The target is a transferrin-binding protein-like solute binding protein from Rhizobium meliloti.

Target sequence: MGAFSLGSETAKADVPTSSTATFKGTAGGIYVDTVGYDVMSADAALDVDFGDNTARFRTNNTRLEAGGTAANLDMSGKLDIAAGGLSGNIATADQSMSGTVDGRFYGSGAQEVGGTFDLKGNNATMVGGYGTVKQP

Starting minibinder: DWKEELKKEFKELLKKAKKKKKEKEARRVEKLLKVLKKARKLLERMRKESGGSPAGREMIQKLSELMREVFVNELEKLEEKVDQ

Backbone model:
């Protein structure tokens, strides 16, 4: 959760308005289904278009601490940017869960994004947080 | 502190499940207790790393509430199965 330690929320006036950026980092949380309970981790990324006020959230290399590799739980979805925040709908790669993701920009010049996700499916739930850092 | 309250409830449910010889349910409660401990550590780490800003505190509180709902729902499901 490195992005969560990165300082002040970016003020609205400091959010770029006409460029694109890629943010990369990590996600972590808990996963529950009818079989068991587990801790999840993944690589997280956002592809942000400040000109369109949109972003695409994605995770890769999802793993369950006890269950191992879980690429079927990789998440993706489109987010809208408004008032310095991000929000949108996401689903897992296997479509077994869907839900919401939110985020905020941190640092001068919007150097970082952090937020939460909350997905539900038939007899399954995944909730967690993510943190990412702007790439060169 | 909802995490301590739920820990007590899961421990009580574990004792009830074992007394009623509900072994499948007892194993699920044991697994849930382990995940609860790890969720607690995750939230504590996030608080140390990001709790210095208002936005970071809001995010941590939202995640804490989301996790609480998950554990409460699981407690209710397991209580029903143990009581059957």

All structures and effects on binding here are computed predictions, with no experiment behind them.

## Mutant 1

What does Lys38His + Leu63Phe do to the starting binder, our first reference? It ranks worse. His38 trades a salt bridge with target Glu65 for a hydrogen bond, while Phe63 keeps target Gly128 and adds Gly29. Either the lost charge pair or the bulkier ring could be responsible.

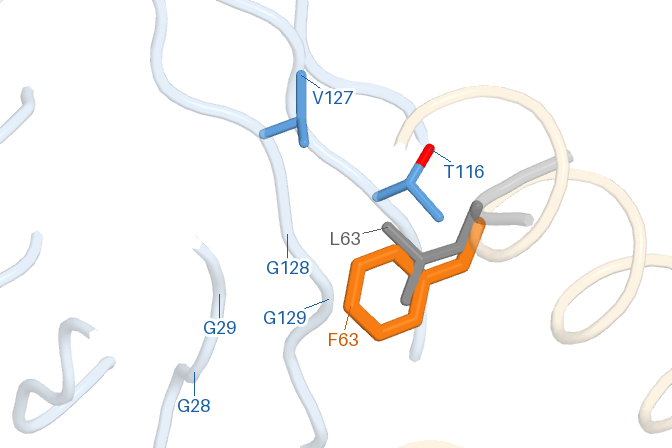
Leu63Phe near target Gly29 and Gly128, with the old side chain gray, the new one orange and target residues blue. Throughout, dashed lines are the polar contacts of just the one model drawn; some don't hold up in repeat predictions, and the text doesn't count them.

## Mutant 2

How does Glu74Phe fare? It ranks far worse. In helix 3, Glu74 lies against target Val32 and Tyr37 and hydrogen-bonds to the tyrosine. Phenylalanine cannot form that bond and retains only Val32. Losing touch with Tyr37 may outweigh binder Val70's new contact with target Thr125.

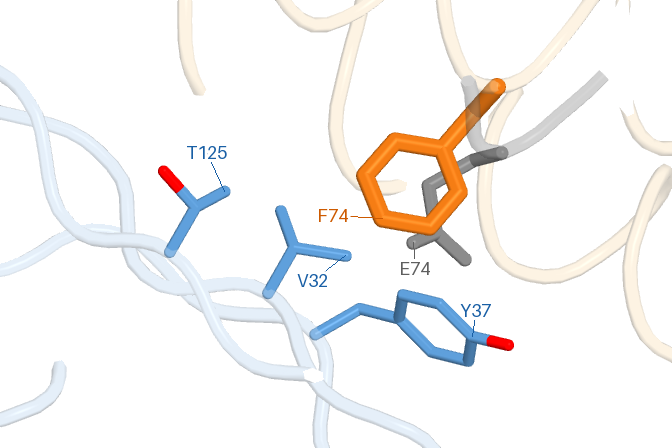
Glu74Phe beside target Val32, Tyr37 and Thr125.

## Mutant 3

What follows from Leu32Phe + Leu63Trp? The modelled interaction gets much weaker. Binder residue 32 leaves target Tyr37 for Val32, and Trp63 spreads from target Gly128 onto Gly28, Gly29 and Gly129. Glycines leave a strand's backbone exposed, so a large ring here might prevent the helix from settling close, though leaving Tyr37 could also matter.

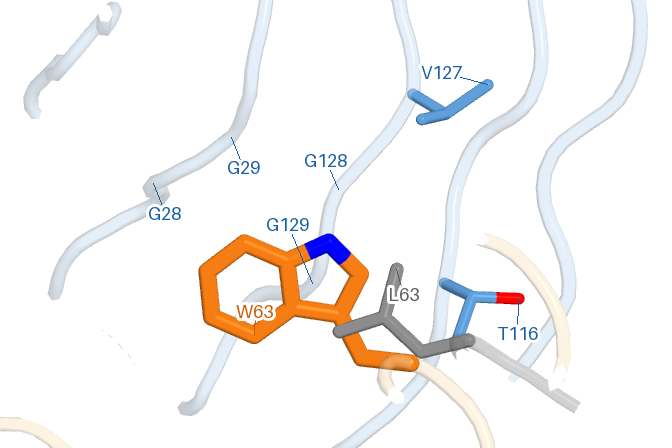
Leu63Trp over target Gly28, Gly29, Gly128 and Gly129.

## Mutant 4

Does Met59Phe + Val70Tyr help or hurt? By the model, this mutant is far less likely to bind. Residue 59 moves from target Gly114 and Gly115 to Gly129, Tyr130 and Gly131, while residue 70 exchanges target Val127 for Tyr37. The binder repositions, perhaps to accommodate the rings: its Met46 meets target Thr26, and its Arg28 loses a hydrogen bond to the target's Thr34 backbone.

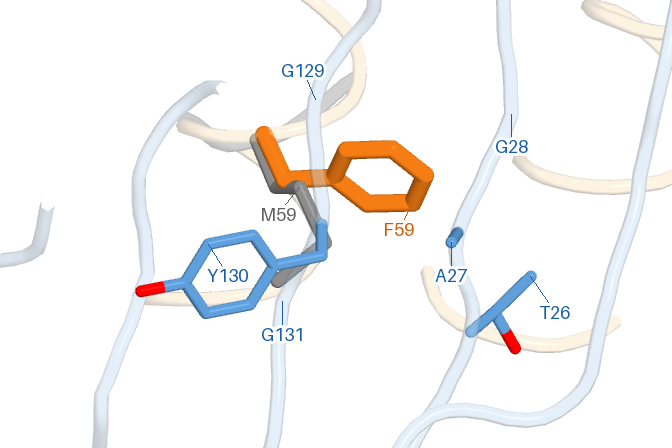
Met59Phe near target Gly129, Tyr130 and Gly131, with the old binder laid onto the new pose.

## Mutant 5

Where does Val35Ala leave the design? It probably ranks worse. In helix 2, the binder's valine touches target Ile30, Tyr37 and Asp38, whereas alanine reaches only Tyr37. A lone methyl group may leave this space underfilled.

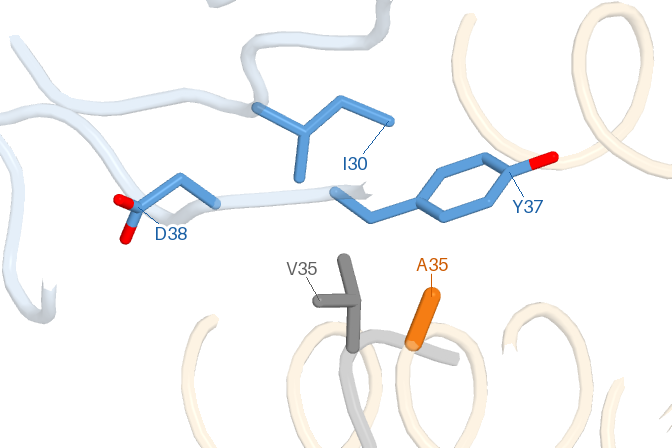
Val35Ala beside target Ile30, Tyr37 and Asp38.

## Mutant 6

What about Leu63Phe + Phe71Tyr? It is expected to be a weaker binder. Phe63 extends from target Gly128 to Val127 and Gly129, and Tyr71 stays on target Ile30. Bulk at 63 or a polar hydroxyl near the nonpolar isoleucine could carry the cost.

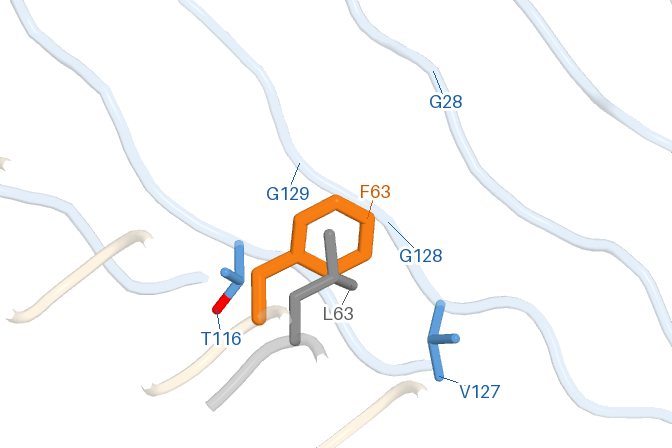
Leu63Phe against target Val127, Gly128 and Gly129.

## Mutant 7

How does the interface respond to Leu66Phe? The modelled interaction weakens sharply. Leu66 rests on target Asp118 and Val127; the ring keeps Val127 but swaps Asp118 for Thr116. Both side chains are hydrophobic, which suggests that leucine's smaller, branched shape fits these strands better.

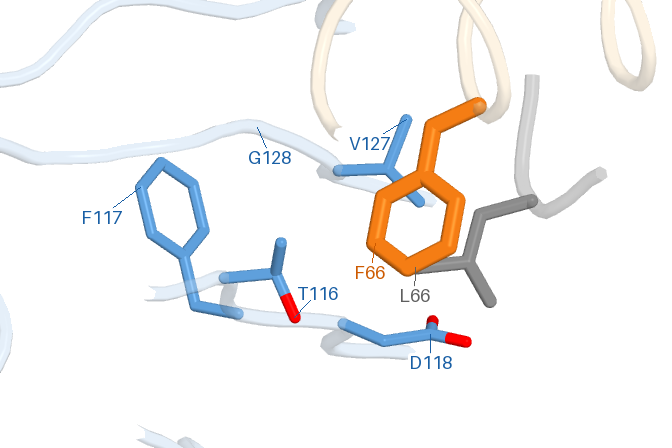
Leu66Phe among target Thr116, Asp118 and Val127.

## Mutant 8

What comes of the conservative pair Leu42Val + Lys62Arg? It ranks worse. Leu42 only grazes target Gly28 and Gly29, while Val42 contacts target Val39. Arg62 preserves the salt bridge to target Asp102. Elsewhere, binder Arg28 stops resting against target Tyr37, but the contacts offer no clear cause.

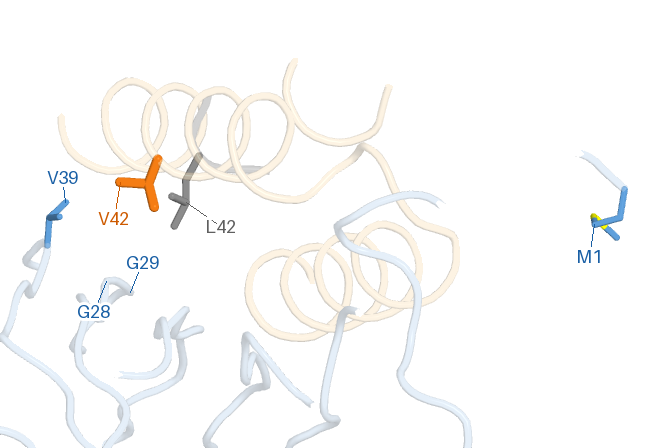
Leu42Val near target Gly28, Gly29 and Val39.

## Mutant 9

Does the charge reversal Lys24Glu matter? The mutant ranks better and becomes the reference. Neither side chain at this helix 2 position makes lasting contact with the target, so contacts do not explain the gain. Altered charge balance within the lysine-rich binder is one possibility.

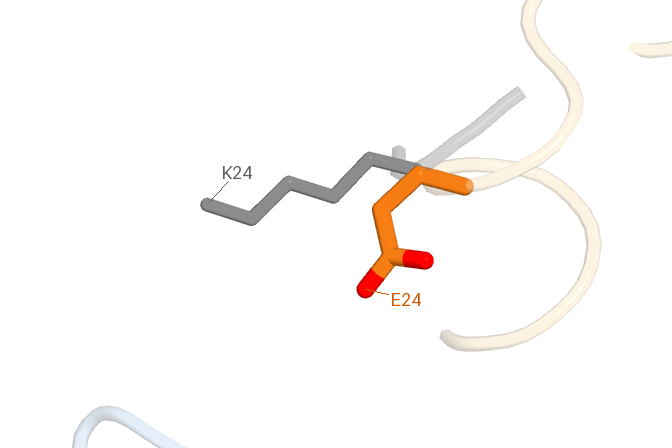
Lys24Glu, with no target residue close enough to draw.

## Mutant 10

What happens with Val35Leu? The modelled interaction gets stronger, and Leu35 joins Glu24 in the reference. Leucine touches the same target residues, Ile30, Tyr37 and Asp38, and plausibly fills the space more fully, consistent with alanine's probable setback. Farther along, binder Leu42 and Arg45 meet target Met1, and binder Ser50 hydrogen-bonds to the backbone of target Phe4.

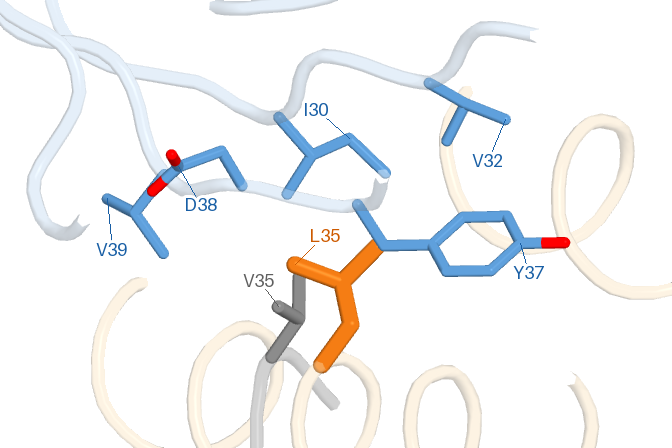
Val35Leu among target Ile30, Tyr37 and Asp38.

## Mutant 11

How does Glu49Asp compare? It ranks about the same, so the reference stands. The shorter acid still touches target Phe4 but loses the hydrogen bond to its backbone, and binder Arg45 leaves target Met1. These lost contacts at the target's N-terminus seem to contribute little.

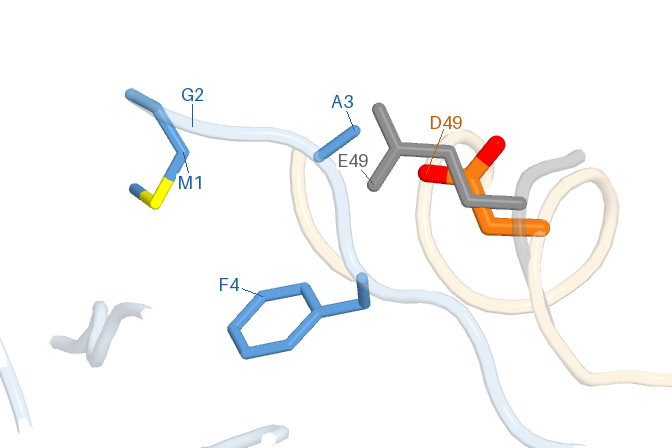
Glu49Asp near target Met1 and Phe4.

## Mutant 12

What is the effect of Leu42Ile + Gly56Lys? This mutant is more likely to bind, by the model, and both mutations are kept. Gly56 merely brushes target Leu6, whereas Lys56 lies against target Tyr106 and forms a salt bridge with Glu112. Ile42 keeps target Gly29 but loses Met1, and binder Arg45, Ser50 and Met59 lose their respective contacts with target Met1, Phe4 and Leu6. Lysine's long stem and charged tip are a plausible source of the gain, although isoleucine may contribute.

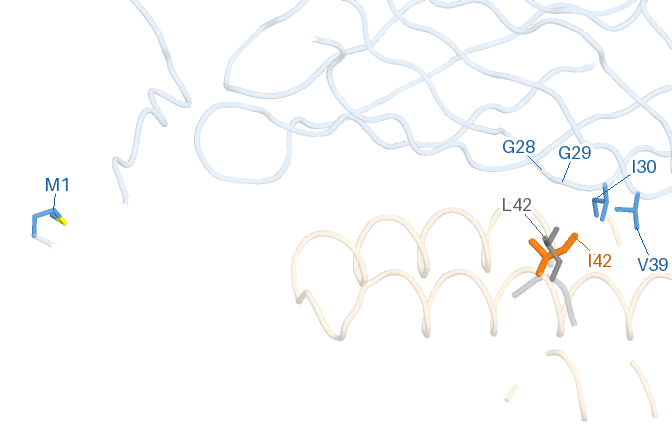
Leu42Ile near target Met1, Gly29 and Val39.

## Mutant 13

Which way does Lys56Gly + Leu63Met move the design? It ranks worse than the reference. Glycine gives up the salt bridge to target Glu112 and scarcely reaches Tyr106, while Met63 adds target Gly129 to Gly128. This fits a useful role for Lys56, though methionine's effect cannot be separated.

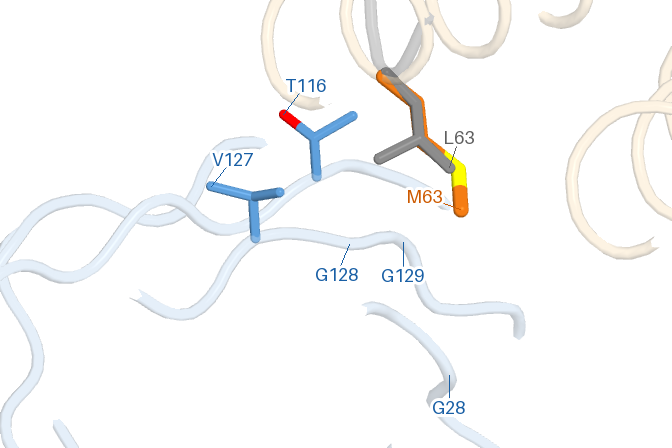
Leu63Met over target Gly128 and Gly129.

## Mutant 14

What does Arg28Lys + Met46Phe bring? It is expected to be a stronger binder and becomes the reference. Met46 hardly reaches target Gly129, but Phe46 lies against both Gly129 and Tyr130, and binder Leu63 also gains Gly129. Lys28 still touches target Tyr37, without arginine's hydrogen bonds to that residue and to the backbone of target Asp33 and Thr34. Binder Glu74 loses its hydrogen bond to Tyr37 too. The new aromatic packing may outweigh these exposed polar interactions, but neither mutation is tested alone.

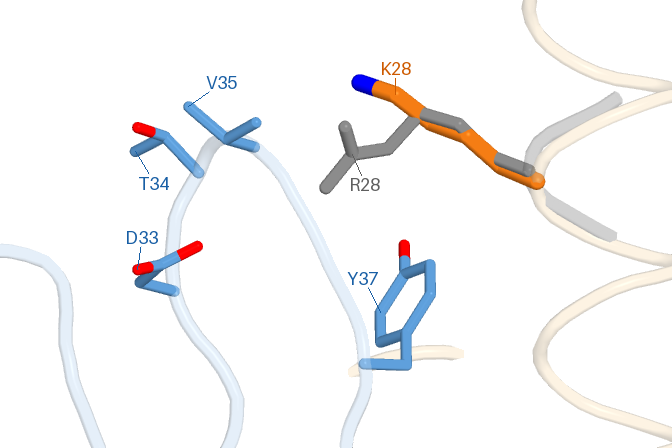
Arg28Lys beside target Asp33, Thr34 and Tyr37.

## Mutant 15

How does Ala55Gln turn out? The modelled interaction is essentially unchanged, and alanine stays. Both residues touch target Tyr106, and the longer, polar glutamine finds no additional partner.

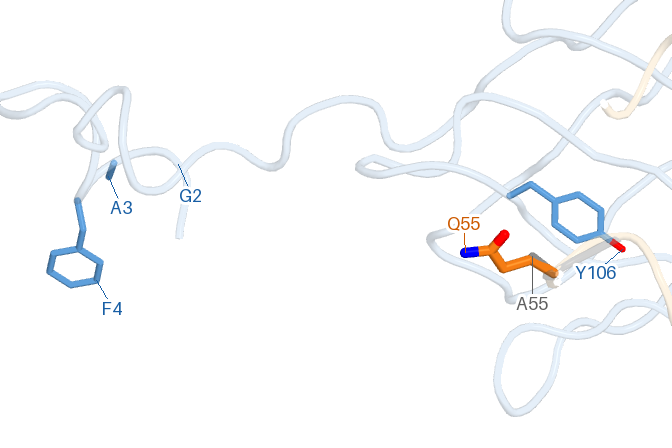
Ala55Gln near target Phe4 and Tyr106.

## Mutant 16

What results from Ala55Glu + Leu63Thr? It ranks about level with the reference, and neither mutation is kept. Glu55 remains on target Tyr106, while Thr63 keeps target Gly128 but loses Gly129. Binder Met67 gains target Gly29, as binder Phe46 and Met59 lose target Tyr130 and Thr116, respectively. A smaller residue at 63 appears tolerable in this pairing.

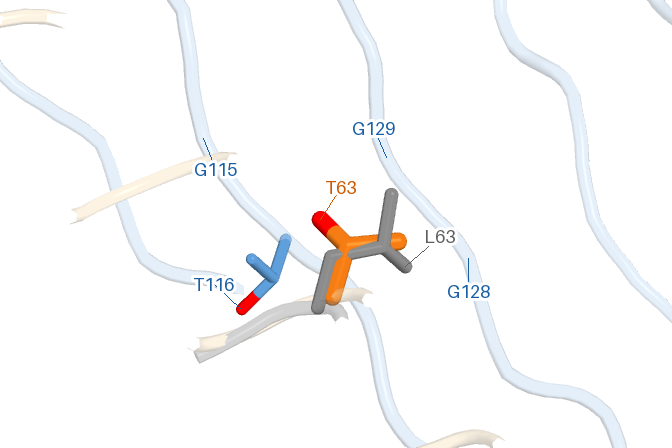
Leu63Thr near target Thr116, Gly128 and Gly129.

## What the predictions favor

The best design is mutant 14, which ranks far better than the start and carries Lys24Glu + Arg28Lys + Val35Leu + Leu42Ile + Met46Phe + Gly56Lys.

Its sequence: DWKEELKKEFKELLKKAKKKKKEEEARKVEKLLKLLKKARKILERFRKESGGSPAKREMIQKLSELMREVFVNELEKLEEKVDQ

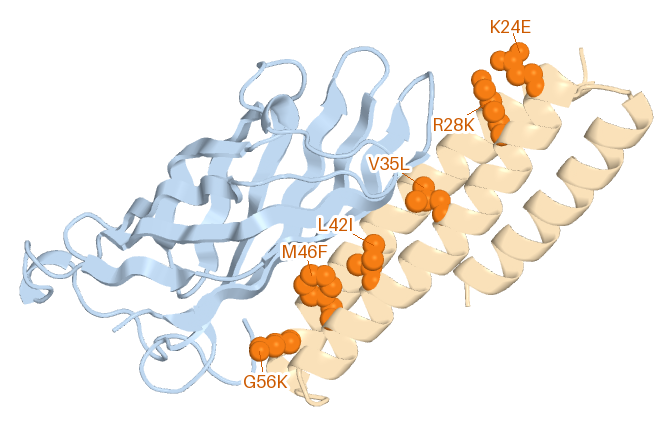
The final complex, with the target pale blue, the binder pale orange and side chains that differ from the start as orange spheres.

The predictions favor two helices laying well-fitted hydrophobic side chains across the target's glycine-rich strands. On helix 2, leucine is preferred at 35, against target Ile30, Tyr37 and Asp38, while binder Lys28, Lys31 and Leu32 also meet Tyr37. Ile42 covers target Gly29 and Val39, and Phe46 covers target Gly129 and Tyr130, though each arrives with a second mutation. On helix 3, Met59, Leu63 and Leu66 cover the region around target Thr116 and Gly128, while Met67, Val70 and Phe71 gather on target Ile30.

Around this core, the favored design pairs binder Lys38, Lys56, Glu58 and Lys62 with target Glu65, Glu112, Arg104 and Asp102, respectively. Binder Glu74 stays against target Tyr37 even without its hydrogen bond, Glu24 is favored without steady contact, and positions 49 and 55 tolerate the substitutions tried.

The predictions argue against phenylalanine at binder positions 66 and 74, and probably against alanine at 35. New aromatic rings at 32, 59, 63 and 70 are also suspect, although tested only in pairs. On this surface, the fit of a side chain appears to matter more than how many neighbors it touches.